A nanobody against the ClpS adapter of Candidatus Pelagibacter

The surface covered by this nanobody was a mixed one, made of helix, strand and loop, with charged side chains scattered among hydrophobic ones. It belonged to the ATP-dependent Clp protease adapter protein ClpS from an unclassified Candidatus Pelagibacter, and the sequence used may represent one domain of that protein.

Target sequence: MNNLLKLPKNIRKKKINAPKKIALYLLNDDFTSMDFVVKILIMYFNKHNHEAEKLMIKVHTYGKALCGIYSLDIGITKRNAVNKYSRDNSYPLKCISKKI

Starting nanobody (VHH) sequence: QVQLQESGGGLVQAGGSLRLSCAASGITGSILIMAWYRQTPGKQRERIAIIESDGSTFYVDSVKGRFTISRDDAKNTMYLQMNSLIPEDTAVYYCNLLLDDDLDFEEFWGRGTQVTVSS

Predicted structure:
């Protein structure tokens, strides 16, 4: 009993936070056009125009914005596709992930 | 805990050079992107240079040809060589670091170093 209560916090945090989902964010970079960010949000995150514009403003204002939460496989694929598309268009826009 | 420490800032005459350093400690994953930002009085912080893990670099037009970003992965240190400085380069310079720790991407910032370019 006492040994279970002394598990390292990082192990307990992993077991408390159910794995298999990831959150995707876009990071602000000051090189990527606002129109391109909106395009990414519509094309890859299925946002309607108004919501995409609001999220783009959040990226600019707060440095990043949550774009969606996905299963691990879908999230990784989507993150990589956004990053590849951004580089193919000569923008350094970065989509990052965080485990939930 | 990841910590970033900038150094190399200071006062310099126009036409001069400075080399900024950013040493990272407490690294728990892979460094994917290292970047320099600057903030001039009364303006928003802007990203002026980045270097990715594959060596790819990006620069804003105002510093291209004058500034060079580099990284030394063995020392977890990034550098910004700043040549042909002009008064418009006066700003607080911040280092920025993007880590990948087992699909957990995190962004970290230094505290900044002042660069002042006098006429």
């Amino acid at each position: 009993m006492n040994n279970l209560l002394k598990l390292p916090k990082n192990i307990r945090k992993k077991k408390i936070n159910a794995p298999k989902k990831i959150a995707l964010y876009l990071l602000n970079d000051d090189f990527t056009s606002m129109d391109f960010v909106v395009k990414i949000l519509i094309m890859y995150f299925n946002k309607h125009n108004h919501e995409a514009e609001k999220l783009m403003i959040k990226v600019h204002t707060y440095g990043k914005a949550l774009c969606g939460i996905y299963s691990l496989d879908i999230g990784i694929t989507k993150r990589n596709a956004v990053n590849k598309y951004s580089r193919d268009n000569s923008y350094p826009l970065k989509c990052i992930s965080k485990k939930i | 805990q990841v910590q970033l420490q900038e150094s190399g800032g200071g006062l310099v005459q126009a036409g001069g050079s400075l080399r900024l350093s950013c040493a990272a400690s407490g690294i728990t994953g892979s460094i994917l992107i290292m970047a320099w930002y600057r903030q001039t009085p009364g303006k928003q912080r802007e990203r002026i240079a980045i270097i990715e893990s594959d060596g790819s670099t990006f620069y804003v037009d105002s510093v291209k040809g004058r500034f060079t970003i580099s990284r030394d992965d063995a020392k977890n240190t990034m550098y910004l060589q700043m040549n042909s400085l002009i008064p418009e380069d006066t700003a607080v310079y911040y280092c920025n670091l993007l880590l990948d720790d087992d699909l957990d991407f995190e962004e970290f910032w230094g505290r900044g170093t002042q660069v002042t370019v006098s006429s």

Residues were numbered sequentially along each chain, not by an antibody numbering scheme. On the target, the region took in helical residues L72, I76, R79 and R87, strand residues L27 and I96 to K99, and loops around N28 to F31 and S90 to K94. All structures and binding outcomes here were predictions, with no affinity measurement behind them.

Each mutant carried one edit to the binder and was compared with the incumbent, the best design up to that point. The first incumbent was the starting nanobody, which could not be placed on the target with any certainty.

Mutant 1. L103F, in the binder's CDR3, ranked lower than the incumbent. The edit exchanged a branched aliphatic side chain for a larger, flat aromatic ring. Neither design had a dependable position on the target, so no contact could explain the difference. L103 was retained.

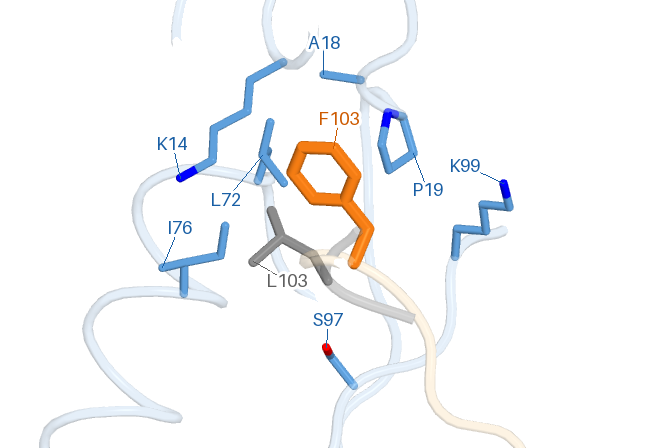
L103F near target residues including L72, I76, S97 and K99, with the old side chain in gray, the new one in orange and the target's residues in blue. Only one of the repeated predictions is pictured each time, with dashes for its possible hydrogen bonds; only those that persist from model to model count as bonds in the text.

Mutant 2. The neighboring CDR3 edit D102E was computed to be unfavorable. Glutamate preserved the negative charge but carried it one methylene farther from the backbone. The placement of the binder remained uncertain, leaving the cause unknown, and the edit was dropped.

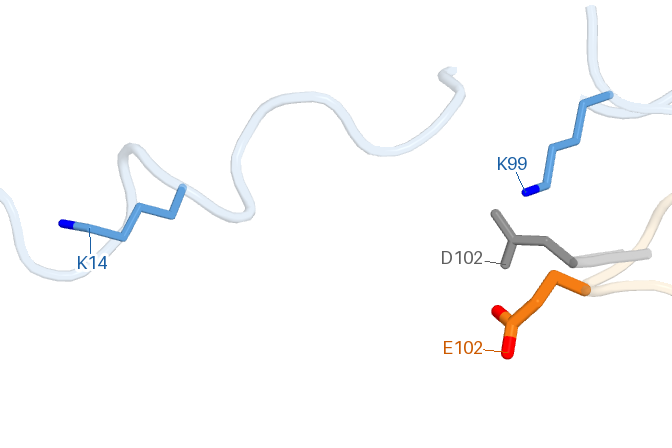
D102E with target residues K14 and K99.

Mutant 3. F105L, also in CDR3, gave a poorer predicted binder. The position stayed hydrophobic but lost its aromatic ring. Without a reliable complex for either design, the decline could not be traced to a target residue, and the incumbent stood.

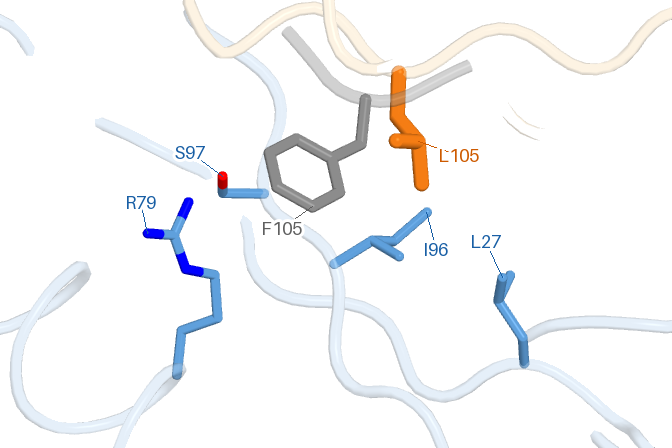
F105L beside target residues L27, R79, I96 and S97.

Mutant 4. With F58H in CDR2, the ranking was about the same as the incumbent's. Histidine offered a smaller, more polar aromatic ring. Since both designs lacked a settled binding mode, the tie said little about what this position would need in a formed interface. F58 stayed.

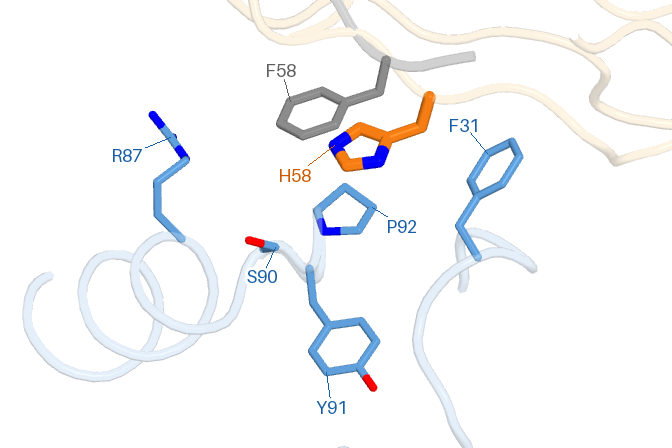
F58H with target residues F31, R87, S90, Y91 and P92.

Mutant 5. F105G was predicted to bind more weakly. Glycine removed the CDR3 side chain altogether and allowed the backbone more freedom. Again there were no trustworthy contacts to compare, although phenylalanine had now outranked both smaller replacements. The starting design remained the incumbent.

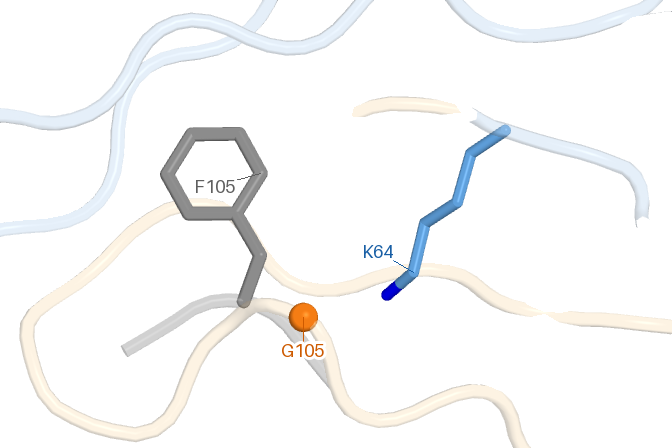
F105G and target residue K64, with the old binder laid onto the new pose.

Mutant 6. D104N, in CDR3, ranked far higher. The nanobody now took up a well-defined position, in which N104 formed a hydrogen bond to the backbone of target K99. Aspartate and asparagine are nearly the same size, but the amide is neutral and can donate a hydrogen bond, which a carboxylate cannot. That ability may have helped fasten CDR3 to the target strand, and removing a charge from a very acidic loop may also have helped. This mutant became the incumbent.

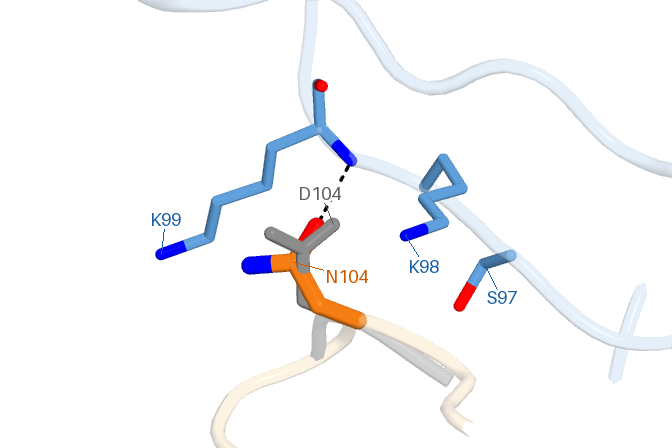
D104N alongside target residues S97, K98 and K99.

Mutant 7. The CDR2 edit E52W made a much poorer predicted binder. In the incumbent, E52 had formed salt bridges with target R87 and K94, whereas the mutant could no longer be placed reliably. Tryptophan probably failed both by removing the charge that complemented these basic residues and by adding bulk between them. E52 was kept.

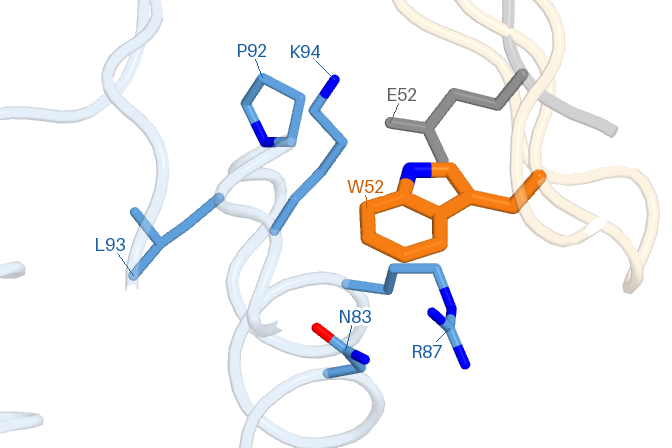
E52W among target residues N83, R87, P92, L93 and K94.

Mutant 8. N104Y was computed to be unfavorable. The CDR3 tyrosine lay against target P19, K98 and K99, but the hydrogen bond from N104 to the K99 backbone was gone and the binder shifted. Binder L98 gained contact with target K94 and I96, and the backbone of binder L103 gained a hydrogen bond to target R79. In exchange, framework R47 lost its hydrogen bond to the backbone of target N28, and binder D100 and D102 lost their salt bridges to target R79 and K99, respectively. The new packing apparently did not repay these polar losses, and N104 stayed.

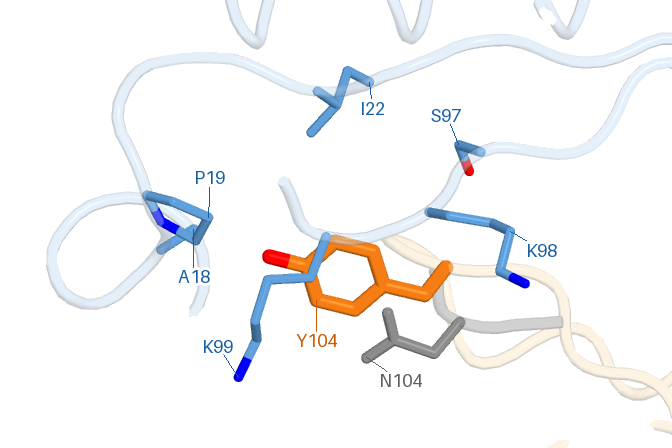
N104Y with target residues including P19, S97, K98 and K99.

Mutant 9. For F58P, predicted binding was far weaker. The CDR2 phenylalanine had rested against target F31 and P92, and with proline the complex lost its defined arrangement. Proline both removed the ring that covered this hydrophobic patch and constrained the backbone, and either could have contributed. The incumbent was unchanged.

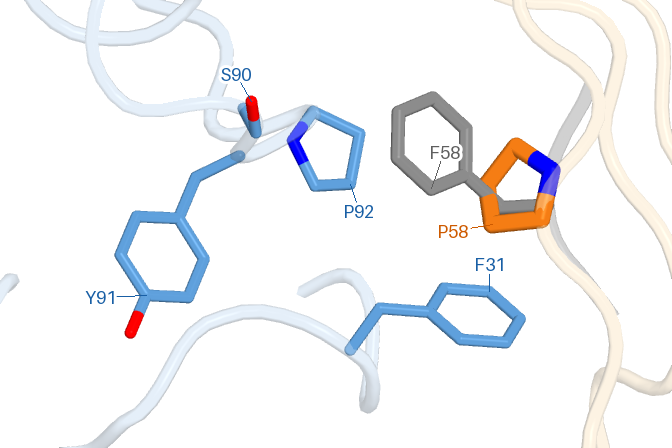
F58P near target residues F31, S90, Y91 and P92, with the mutant laid onto the earlier design's pose.

Mutant 10. L103I ranked far lower. In the incumbent, this CDR3 leucine nestled against target I22, I76 and K99 while its backbone formed a hydrogen bond to S97. The isoleucine mutant had no dependable binding mode. Because the two side chains are isomers, shape was a likelier cause than hydrophobicity: branching next to the backbone may have spoiled the fit. The edit was discarded.

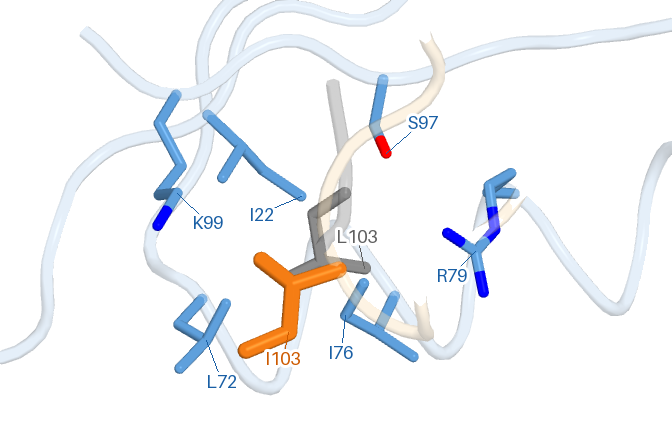
L103I with target residues I22, L72, I76, R79, S97 and K99.

Mutant 11. L103F, now made in the design carrying N104, was computed to be strongly unfavorable. Leucine's contacts with target I22, I76 and K99 and its backbone bond to S97 gave way to an uncertain placement of the whole binder. The ring was plausibly too broad for the space, again suggesting a requirement for shape. Leucine was retained.

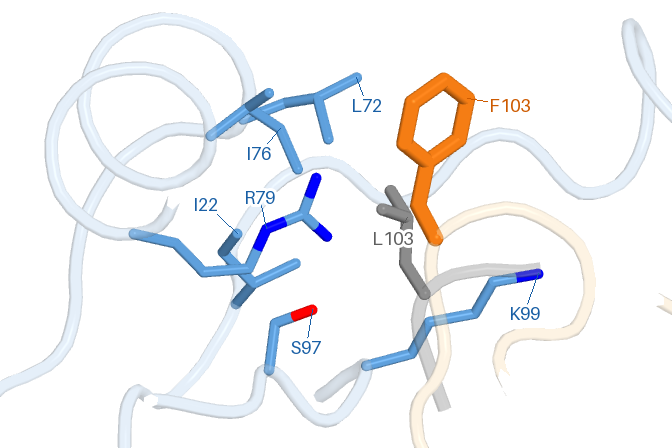
L103F amid target residues including I22, I76, S97 and K99.

Mutant 12. The edit F58L yielded a poorer predicted binder. Leucine still touched target P92 but no longer reached F31, so the CDR2 position seemed to need a ring broad enough to cover both. This agreed with the larger loss for proline, and did not conflict with the histidine tie, which involved a ring and had no settled interface. F58 remained.

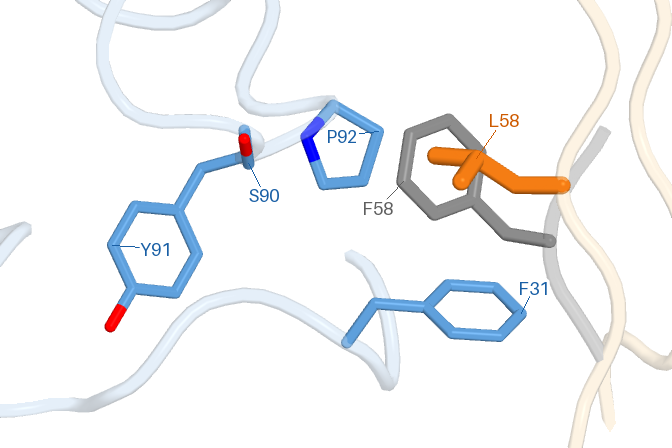
F58L beside target residues F31, S90, Y91 and P92.

Mutant 13. L103M was predicted to bind much more weakly. As with isoleucine and phenylalanine, no reliable complex remained to preserve leucine's packing against target I22, I76 and K99. Methionine is hydrophobic and flexible, but also longer and unbranched. Together these mutants suggested that the site suited leucine's particular outline, and the incumbent stood.

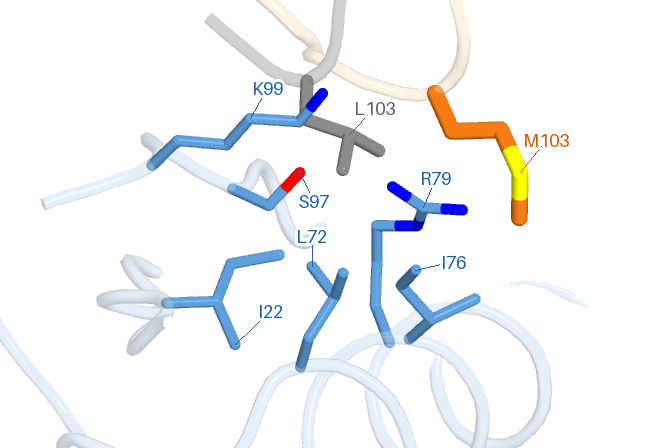
L103M shown against target residues including I22, L72, I76 and K99.

Mutant 14. S56Q, in CDR2, was predicted to bind more tightly. Serine had made no consistent contact with the target, whereas glutamine formed a hydrogen bond to R87. The longer side chain presumably brought an amide oxygen within reach of the arginine's guanidinium group. The edit was carried forward with D104N in the new incumbent.

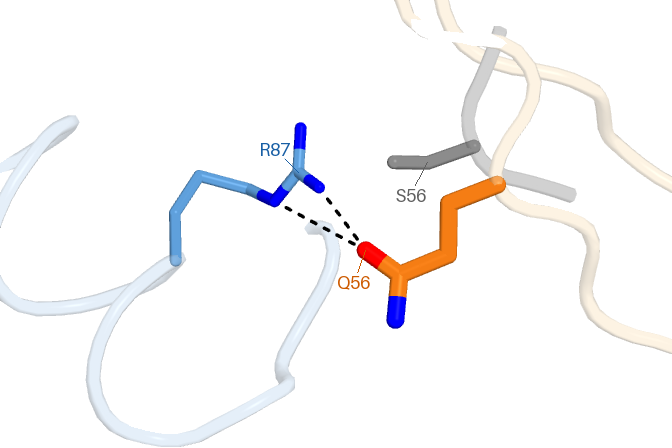
S56Q and target residue R87.

Mutant 15. D54H, also in CDR2, ranked higher. Aspartate had formed a salt bridge with target R87, and histidine instead packed against that residue. An imidazole ring can lie against an arginine, and an exposed salt bridge may be worth little once the cost of shedding water is paid. The contacts alone did not establish why the exchange helped. This mutant, which retained Q56 and N104, became the incumbent.

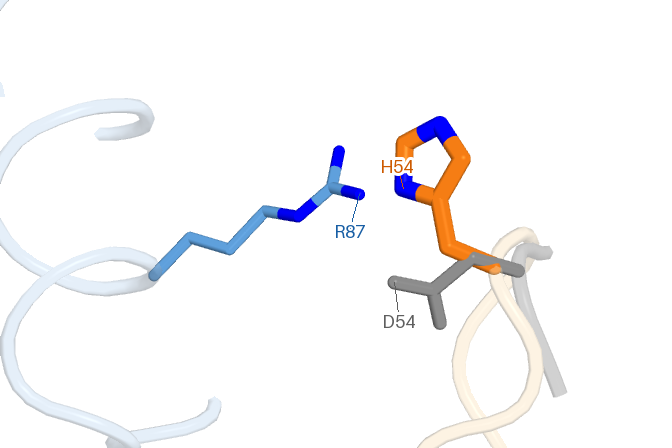
D54H and target residue R87.

Mutant 16. The CDR3 edit D102P was computed to be unfavorable. D102 had engaged target K99 through a salt bridge and a backbone hydrogen bond. Proline instead touched target I76 and bonded through its backbone to S97, roles previously held by binder L103. L103 lost those contacts and its packing against K99, while gaining a backbone-to-backbone hydrogen bond with K99, and binder L32 gained contact with target K94. The loop appeared to have slipped along the strand, giving up both the charge pair and leucine's fit. D102 was retained.

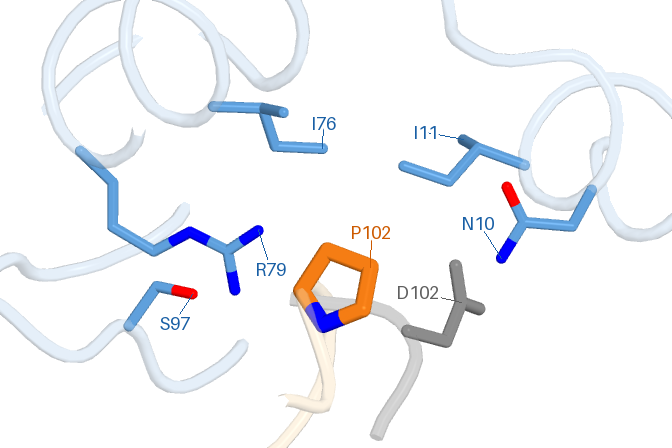
D102P near target residues including I76, R79 and S97, with the old binder laid onto the new pose.

The best design overall was mutant 15, which combined D54H, S56Q and D104N. It ranked far higher than the starting nanobody, and its interface was predicted with confidence.

Final nanobody sequence: QVQLQESGGGLVQAGGSLRLSCAASGITGSILIMAWYRQTPGKQRERIAIIESHGQTFYVDSVKGRFTISRDDAKNTMYLQMNSLIPEDTAVYYCNLLLDDDLNFEEFWGRGTQVTVSS

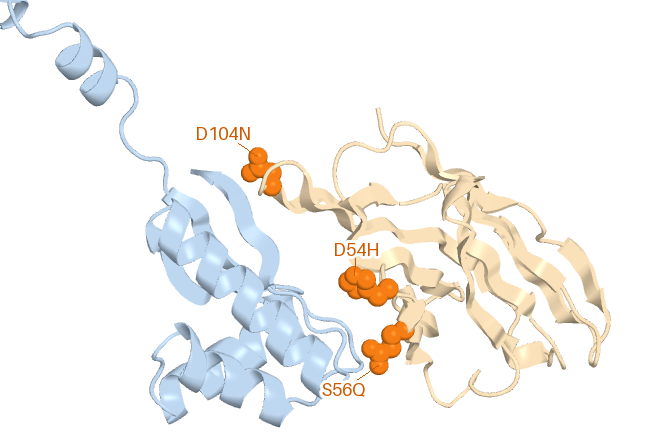
The whole final complex, with the target in pale blue, the binder in pale orange and the side chains that differ from the start as orange spheres.

The predictions favored a CDR3 fitted closely to the target strand from I96 to K99. They called for a small neutral amide at binder position 104, bonding to the K99 backbone, and leucine at 103, against I76 and K99. Binder F105 covered target L27 and I96 and paired its backbone with S97, while the acidic D100 and D102 met target R79 and K99. Replacements at 105 and glutamate at 102 had ranked lower, but were tested only before the binder had a settled position.

In CDR2, the predictions favored phenylalanine at 58 over target F31, Y91 and P92, glutamate at 52 opposite K94, and histidine at 54 against R87. Glutamine at 56 was also favored, although its bond to R87 was not among the final design's contacts. Binder I33 lay against target K94, I50 and V60 met F31, and R47 bonded to the backbone of N28 and D29 and paired with D30, but none of these binder positions was varied.

The computed results argued against aspartate or tyrosine at 104, even closely related hydrophobic substitutes at 103, proline at 102, proline or leucine at 58, and tryptophan in place of the acid at 52.